# Refining a nanobody against an IrrE N-terminal-like domain-containing protein

The target is the IrrE N-terminal-like domain-containing protein from Microbacteriaceae.

Target sequence: MGSYEPEAHLDALGVQLVEYPLRASNGLYVDDVRTVLVRPRLKKIHRRSVLAHEAAHAEARHRDVGLLLPKLEHFADLTAARRLIDAELLDDLRKWRHDPAEWCVELAVTPHLLRVYLAAS

Starting nanobody sequence: EVQLVESGGGLVQTGGSLRLSCTASGSISSFDAMGWYRQVPGTQYELVAGIFSDDDTGYEDSVKGRFTISRDNAKNTLYLQMNSLKPEDTGMYYCAGLKERYRVLSWGQGTQVTVSS

The structures here were computed, not measured, and each effect on binding is likewise a computational judgment, drawn from how a structure prediction model rated the interface.

## Step 1: K99A and E100V

This step paired K to A at position 99 with E to V at position 100, both in the binder's CDR3 (residues are counted straight along the chain). For the target, the pair was predicted to be unfavorable, so the starting design remained the reference. In the reference, binder K99 had no lasting contact with the target. Binder E100 packed against target A24 and hydrogen-bonded to S25, both to its backbone and to its side chain. The model could not place the variant reliably, so its new contacts are unknown. A likely reason for the loss is that V, being nonpolar, cannot make the hydrogen bonds that E made, though the pair was never separated.

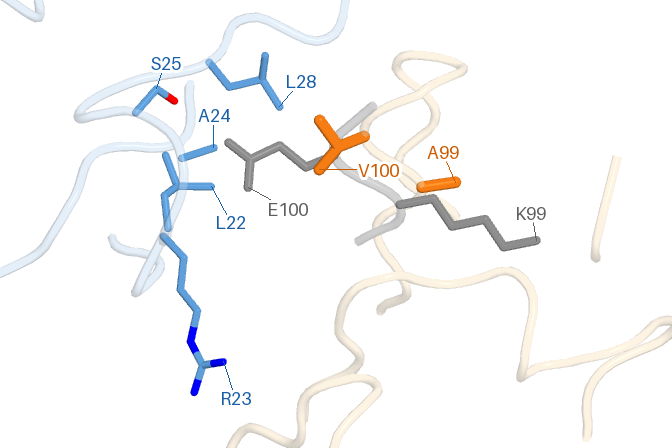
Close-up of K99A and E100V, with the old side chains in gray, the new ones in orange, and target residues L22, R23, A24, S25 and L28 in blue. The close-ups each come from a single predicted structure, whose polar contacts are dashed; the text goes by what most predictions agree on, which may be fewer bonds.

## Step 2: D56E and L98S

Two changes were scored together: D to E at position 56 in CDR2 and L to S at position 98 in CDR3. The verdict was a large predicted loss, and the reference stayed as it was. Binder D56 had formed a salt bridge with target R23. Binder L98 had packed on target Y20, L28 and L37, while its backbone hydrogen-bonded to Y20. E keeps the negative charge of D, whereas S is small and polar and would fill a greasy site poorly. That makes L98S the likelier culprit, but this is an inference, since the variant had no dependable pose.

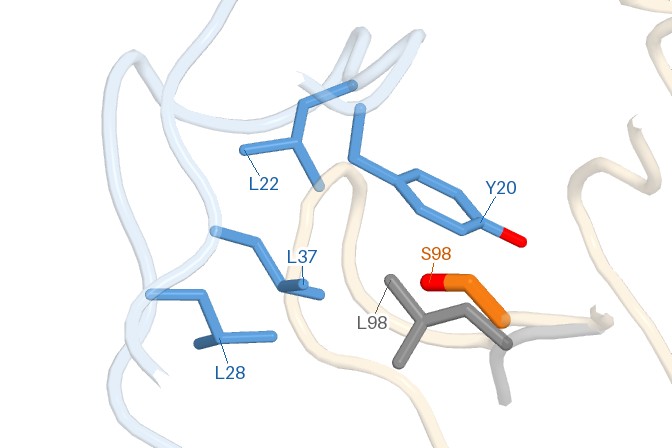
Close-up of D56E and L98S, showing position 98 with the variant laid onto the earlier design's pose, beside target residues Y20, L22, L28 and L37.

## Step 3: D56G and A96V

The binder variant with D to G at position 56 and A to V at position 96 was predicted to engage the target less strongly than the reference did, and it was set aside. D56 in CDR2 had paired with target R23 through a salt bridge; A96 in CDR3 only grazed target Y20. G has no side chain with which to answer the positive charge of R23, which may account for the loss. The contribution of A96V cannot be told apart, and the model offered no trustworthy view of either new residue.

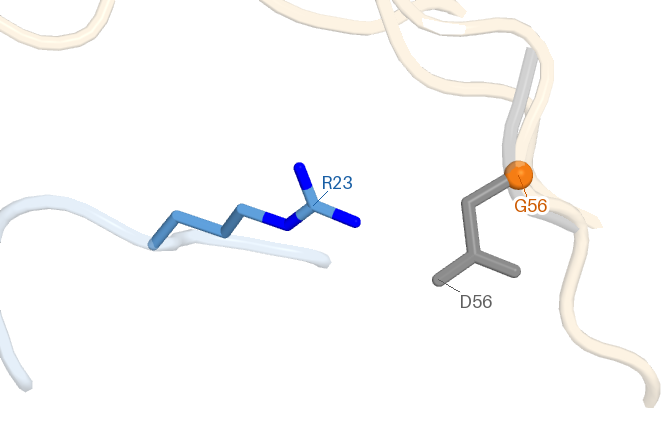
Close-up of D56G and A96V, showing position 56 with the variant laid onto the earlier design's pose, beside target residue R23.

## Step 4: G97W

Here a single change, G to W at position 97 in the binder's CDR3, gave a predicted affinity for the target lower than the reference's. The reference was kept. G97 had made only slight contact with target Y20. Replacing the smallest residue with the bulkiest one probably asked for room that this part of the interface lacked, although the variant's position was too uncertain to show a clash.

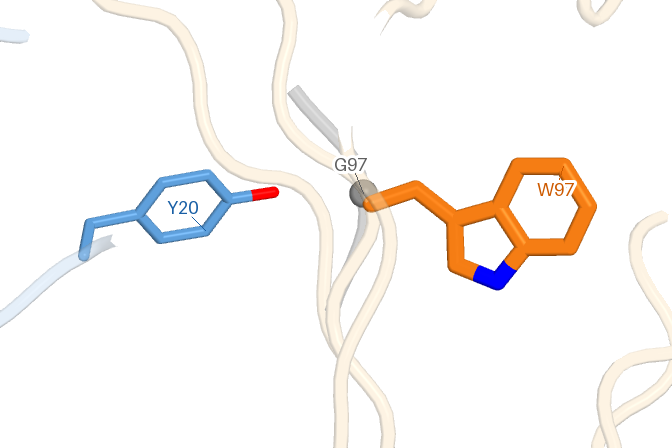
Close-up of G97W, with the variant laid onto the earlier design's pose, beside target residue Y20.

## Step 5: G97S and L98W

With G to S at position 97 and L to W at position 98, neighbors in CDR3, the binder was expected to have much lower affinity for the target. The reference did not change. As before, G97 touched target Y20 only lightly, while L98 packed on target Y20, L28 and L37. W is nonpolar enough for such a site but much larger than L, so poor fit is a reasonable inference. The predicted contacts were too uncertain to test it, and G97S may have contributed.

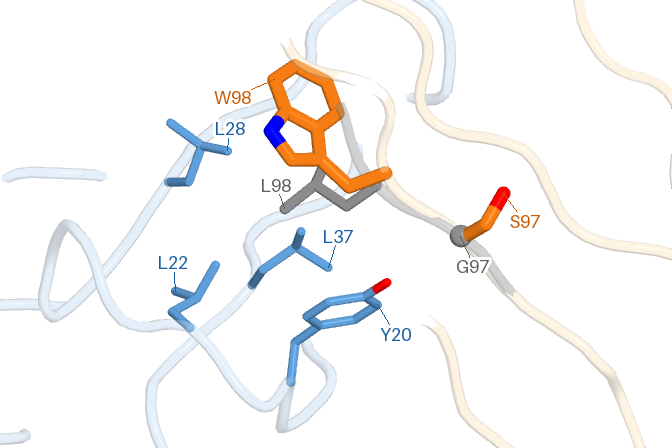
Close-up of G97S and L98W, with the variant laid onto the earlier design's pose, beside target residues Y20, L22, L28 and L37.

## Step 6: M34V and G97Y

Carrying M to V at position 34 in CDR1 and G to Y at position 97 in CDR3, the complex with the target was predicted to be less stable than the reference. Neither change was kept. Binder M34 had brushed target Y20 and P21, and G97 had brushed Y20. The new side chains could not be placed with confidence. The bulk of Y at position 97 is one plausible cause, in keeping with the result for W there, but M34V was not tested alone.

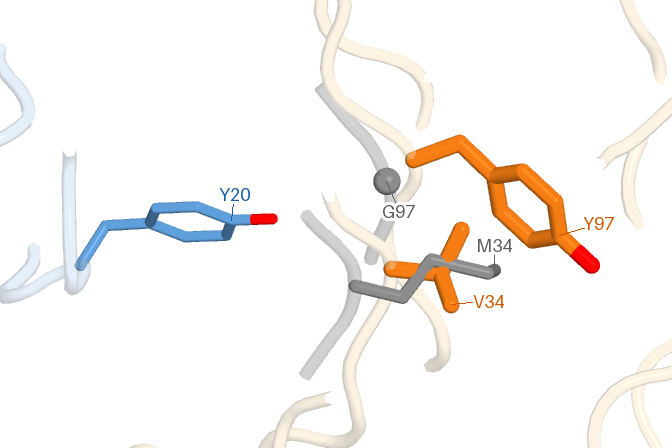
Close-up of M34V and G97Y beside target residue Y20.

## Step 7: R101P and R103K

This step combined R to P at position 101 with R to K at position 103, both in the binder's CDR3. The combination was predicted to be unfavorable for the target, leaving the reference in place. R101 had no steady target contact, and R103 packed on target L28. K preserves the positive charge of R, so charge alone does not explain the result. P is rigid and may have disturbed the loop, but without a reliable pose that remains a guess.

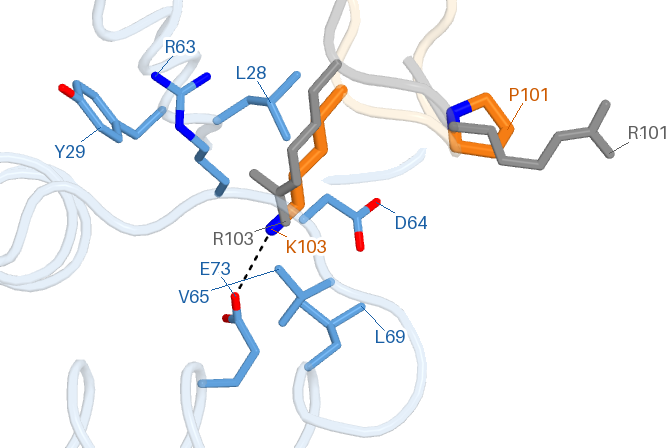
Close-up of R101P and R103K beside target residues L28, Y29, R63, D64, V65, L69 and E73.

## Step 8: A33S and L105R

A to S at position 33 in CDR1 and L to R at position 105 in CDR3 were scored as a pair. The verdict was a predicted loss, and the reference was retained. Binder A33 had given target Y20 a backbone hydrogen bond, and binder L105 had packed on target V33. A charged R is poorly suited to a nonpolar neighbor such as V33, which makes L105R the likelier source of trouble. The variant's own contacts could not be read.

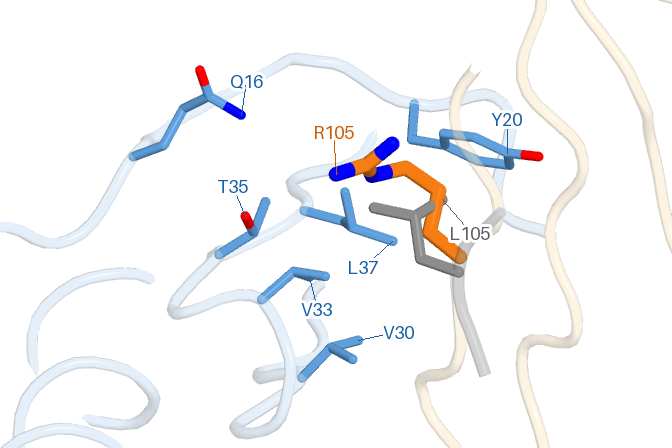
Close-up of A33S and L105R, showing position 105 with the variant laid onto the earlier design's pose, beside target residues Q16, Y20, V30, V33, T35 and L37.

## Step 9: A33S and F52Y

The binder variant with A to S at position 33 and F to Y at position 52 was predicted to engage the target more strongly than the reference did, and it became the new reference. S33 kept the backbone hydrogen bond to target Y20 and added a side-chain hydrogen bond and packing on the same residue. Y52, in CDR2, still packed on target P21 and R23 as F52 had, and now also hydrogen-bonded to the backbone of P21. Binder Y37 gained packing on target V18. Both changes added a hydroxyl group that found a partner, which may explain the gain, but the two were not separated.

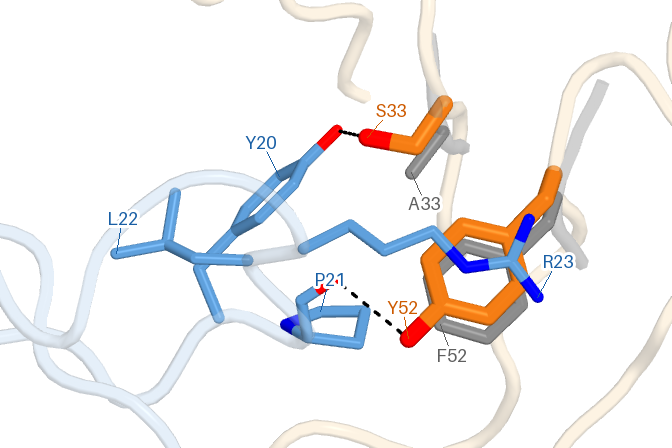
Close-up of A33S and F52Y beside target residues Y20, P21, L22 and R23.

## Step 10: L98W and E100H

L to W at position 98 and E to H at position 100, both in CDR3, together gave a predicted affinity for the target far lower than the reference's. The reference from step 9 stood. In it, binder L98 still packed on target Y20, L28 and L37. Binder E100 packed on target L22 and A24, and hydrogen-bonded to the backbones of R23, A24 and S25 and to the side chain of S25. The oversized W and the loss of E's negative charge may both have hurt; with no clear pose, the contacts cannot divide the blame.

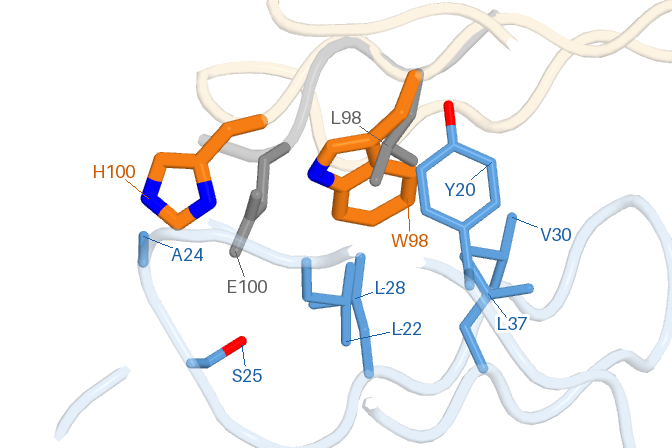
Close-up of L98W and E100H, with the variant laid onto the earlier design's pose, beside target residues Y20, L22, A24, S25, L28, V30 and L37.

## Step 11: Y52Q

Y to Q at position 52 in the binder's CDR2 was expected to leave affinity for the target about where it was, so the reference kept its Y. Q52 held the hydrogen bond to the backbone of target P21 and the packing on R23, but lost the packing on P21. Elsewhere, binder S33 exchanged its side-chain hydrogen bond to target Y20 for one to the P21 backbone, E100 gained packing on R23, and D56 lost its salt bridge with R23. These gains and losses may roughly have offset one another.

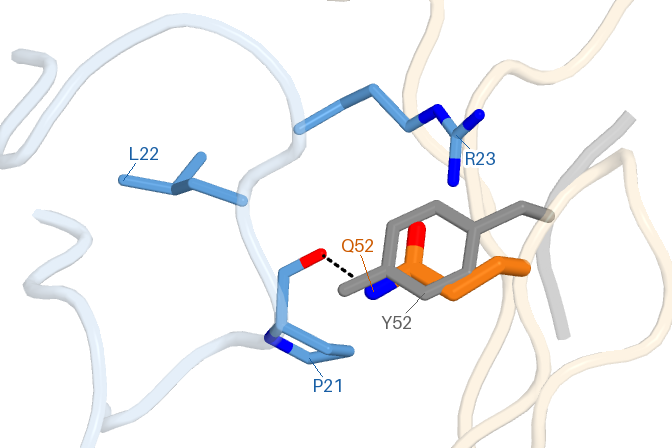
Close-up of Y52Q beside target residues P21, L22 and R23.

## Step 12: L105W

Carrying L to W at position 105 in CDR3, the complex with the target was predicted to be less stable than the reference, which was therefore kept. L105 had packed on target V30 and V33. W105 packed instead on target V18, Y20, T35 and L37, while binder Y45 lost its packing on target Q16. The larger ring system thus touched more residues without a predicted benefit. Displacing its neighbors may have cost more than it gained, but the contacts do not settle the matter.

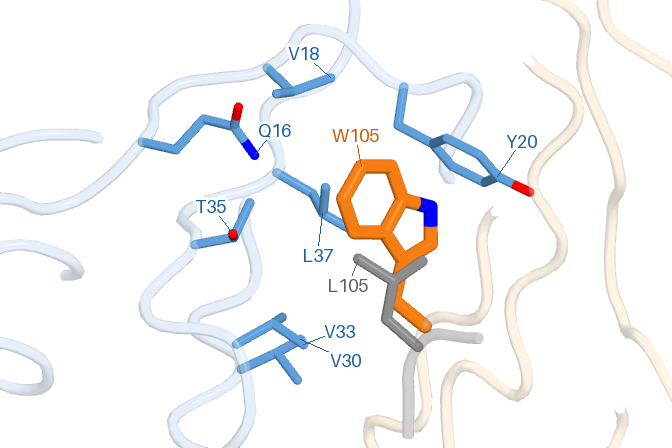
Close-up of L105W beside target residues Q16, V18, Y20, V30, V33, T35 and L37.

## Step 13: Y52E and L98G

Y to E at position 52 in CDR2 was joined by L to G at position 98 in CDR3. For the target, this pair was predicted to be strongly unfavorable, and the reference was unchanged. Binder Y52 had packed on target P21 and R23 and hydrogen-bonded to the P21 backbone; L98 had packed on target Y20, L28 and L37. G removes the nonpolar side chain at position 98 altogether, a probable reason for much of the loss. Y52E could also have contributed, and no dependable pose was available to check.

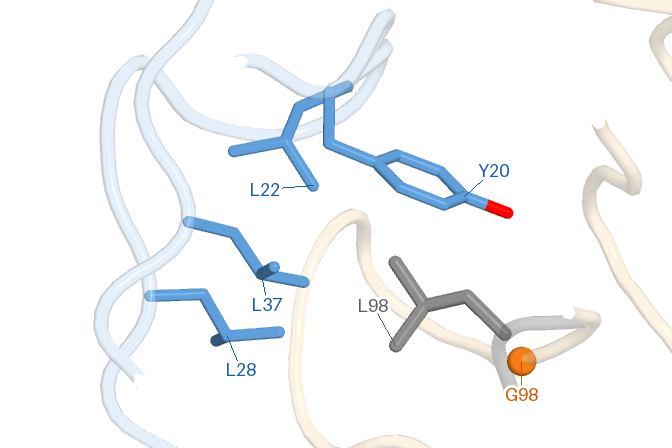
Close-up of Y52E and L98G, showing position 98 with the variant laid onto the earlier design's pose, beside target residues Y20, L22, L28 and L37.

## Step 14: G58M

G to M at position 58 in the binder's CDR2 was scored alone. The verdict was a predicted gain, and the variant became the new reference. G58 had made no lasting contact with the target, whereas M58 packed on target P21. A nonpolar side chain meeting a nonpolar proline is a simple explanation, and as the only change, G58M can take the credit.

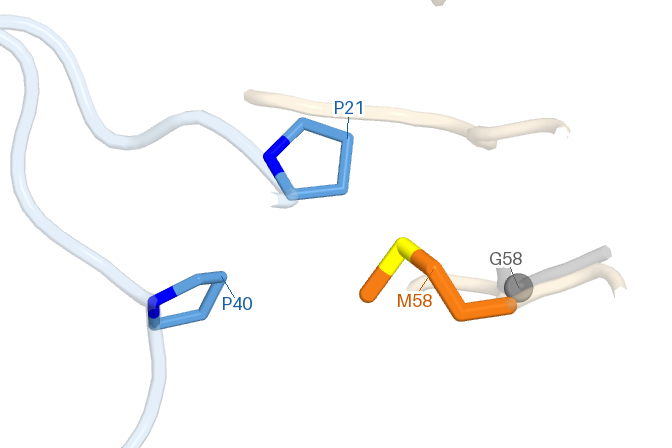
Close-up of G58M beside target residues P21 and P40.

## Step 15: M34D and L98I

The binder variant with M to D at position 34 in CDR1 and L to I at position 98 in CDR3 was predicted to engage the target more strongly than the reference did, and it became the new reference. I98 kept everything L98 had: the backbone hydrogen bond to target Y20 and the packing on Y20, L28 and L37. D34 made only light contact with target Y20 and P21. Binder A96 and G97 gained backbone hydrogen bonds to Y20, S33 moved its side-chain hydrogen bond from Y20 to the P21 backbone, and L105 lost its packing on V33. The extra backbone bonds may underlie the gain, but which change brought them is unresolved.

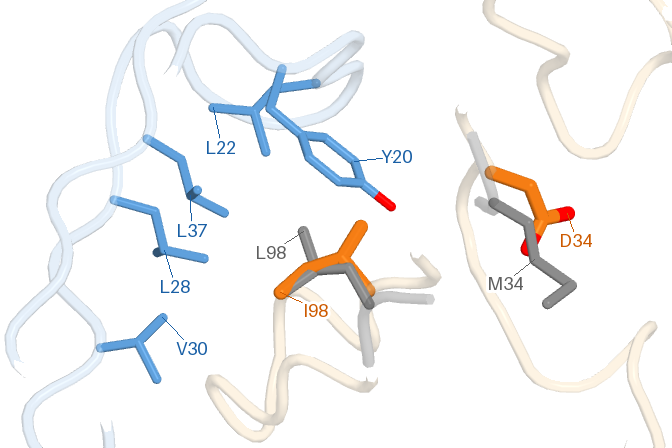
Close-up of M34D and L98I beside target residues Y20, L22, L28, V30 and L37.

## Step 16: G35V

With G to V at position 35 in CDR1, the binder's predicted affinity for the target was similar to the reference's, so G35 was retained. G35 had barely met target Y20, while V35 packed on both Y20 and P21. Binder S33 recovered its side-chain hydrogen bond to Y20 but gave up the one to the P21 backbone. Y45 gained packing on V18, and Y52 a hydrogen bond to the P21 backbone; Y37 lost packing on Y20, and M58 lost packing on P40. The new contacts seem to have been paid for by the old ones.

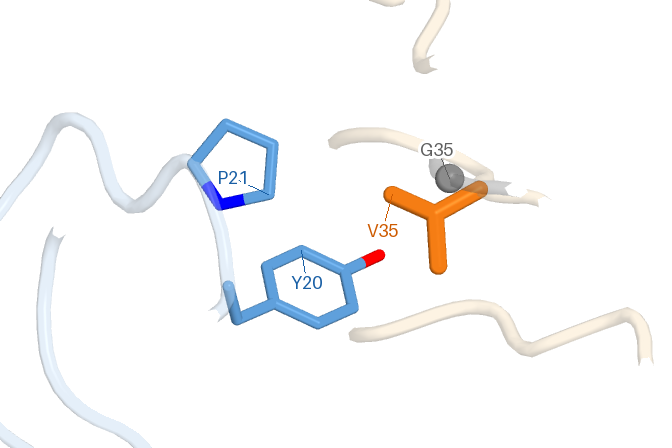
Close-up of G35V beside target residues Y20 and P21.

## The overall best design

The best design was the reference from step 15, carrying A33S, M34D, F52Y, G58M and L98I. It was predicted to bind far better than the start.

Final nanobody sequence: EVQLVESGGGLVQTGGSLRLSCTASGSISSFDSDGWYRQVPGTQYELVAGIYSDDDTMYEDSVKGRFTISRDNAKNTLYLQMNSLKPEDTGMYYCAGIKERYRVLSWGQGTQVTVSS

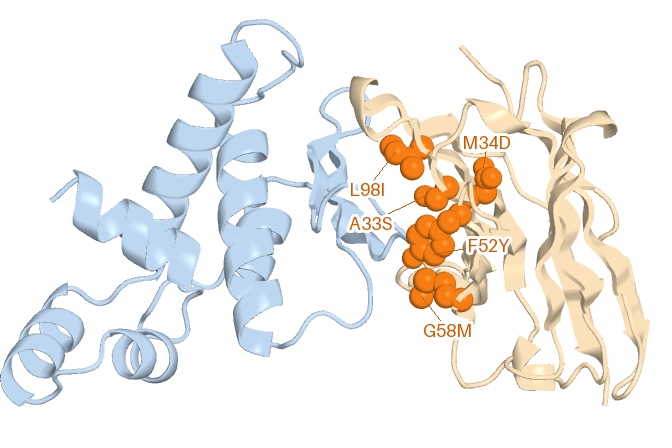
The whole final complex, with the target in pale blue, the binder in pale orange, and the side chains that differ from the start as orange spheres.

## What this target wants from a binder

The predictions favor a binder that covers target Y20 and P21, reaches the nonpolar L28 and L37, and meets the positive charge of R23. Position 98 is central. It calls for a medium-sized nonpolar side chain, L or I; every variant with S, W or G there fell far behind, though always alongside a second change.

Around P21, M at position 58 is the most clearly supported choice, having been tested alone. Y at position 52 suits the same area, and Q was predicted to do about as well, while S at position 33 can hydrogen-bond to Y20 or to the P21 backbone. D54 and D56 both pair with R23 in the final model, so keeping acids there is sensible, although position 56 was never varied alone. E100 also looks worth keeping for its hydrogen bonds around S25, with the same caveat.

What to avoid is bulk at position 97, where W alone was predicted to hurt, and W at position 105, where L served better. R at 105 also looks like a poor choice, though it was tried only in a pair. The benefit of D at position 34 remains open, because it came together with L98I. More contacts did not always mean a better prediction, so a new side chain should be judged by what it displaces as well as by what it touches.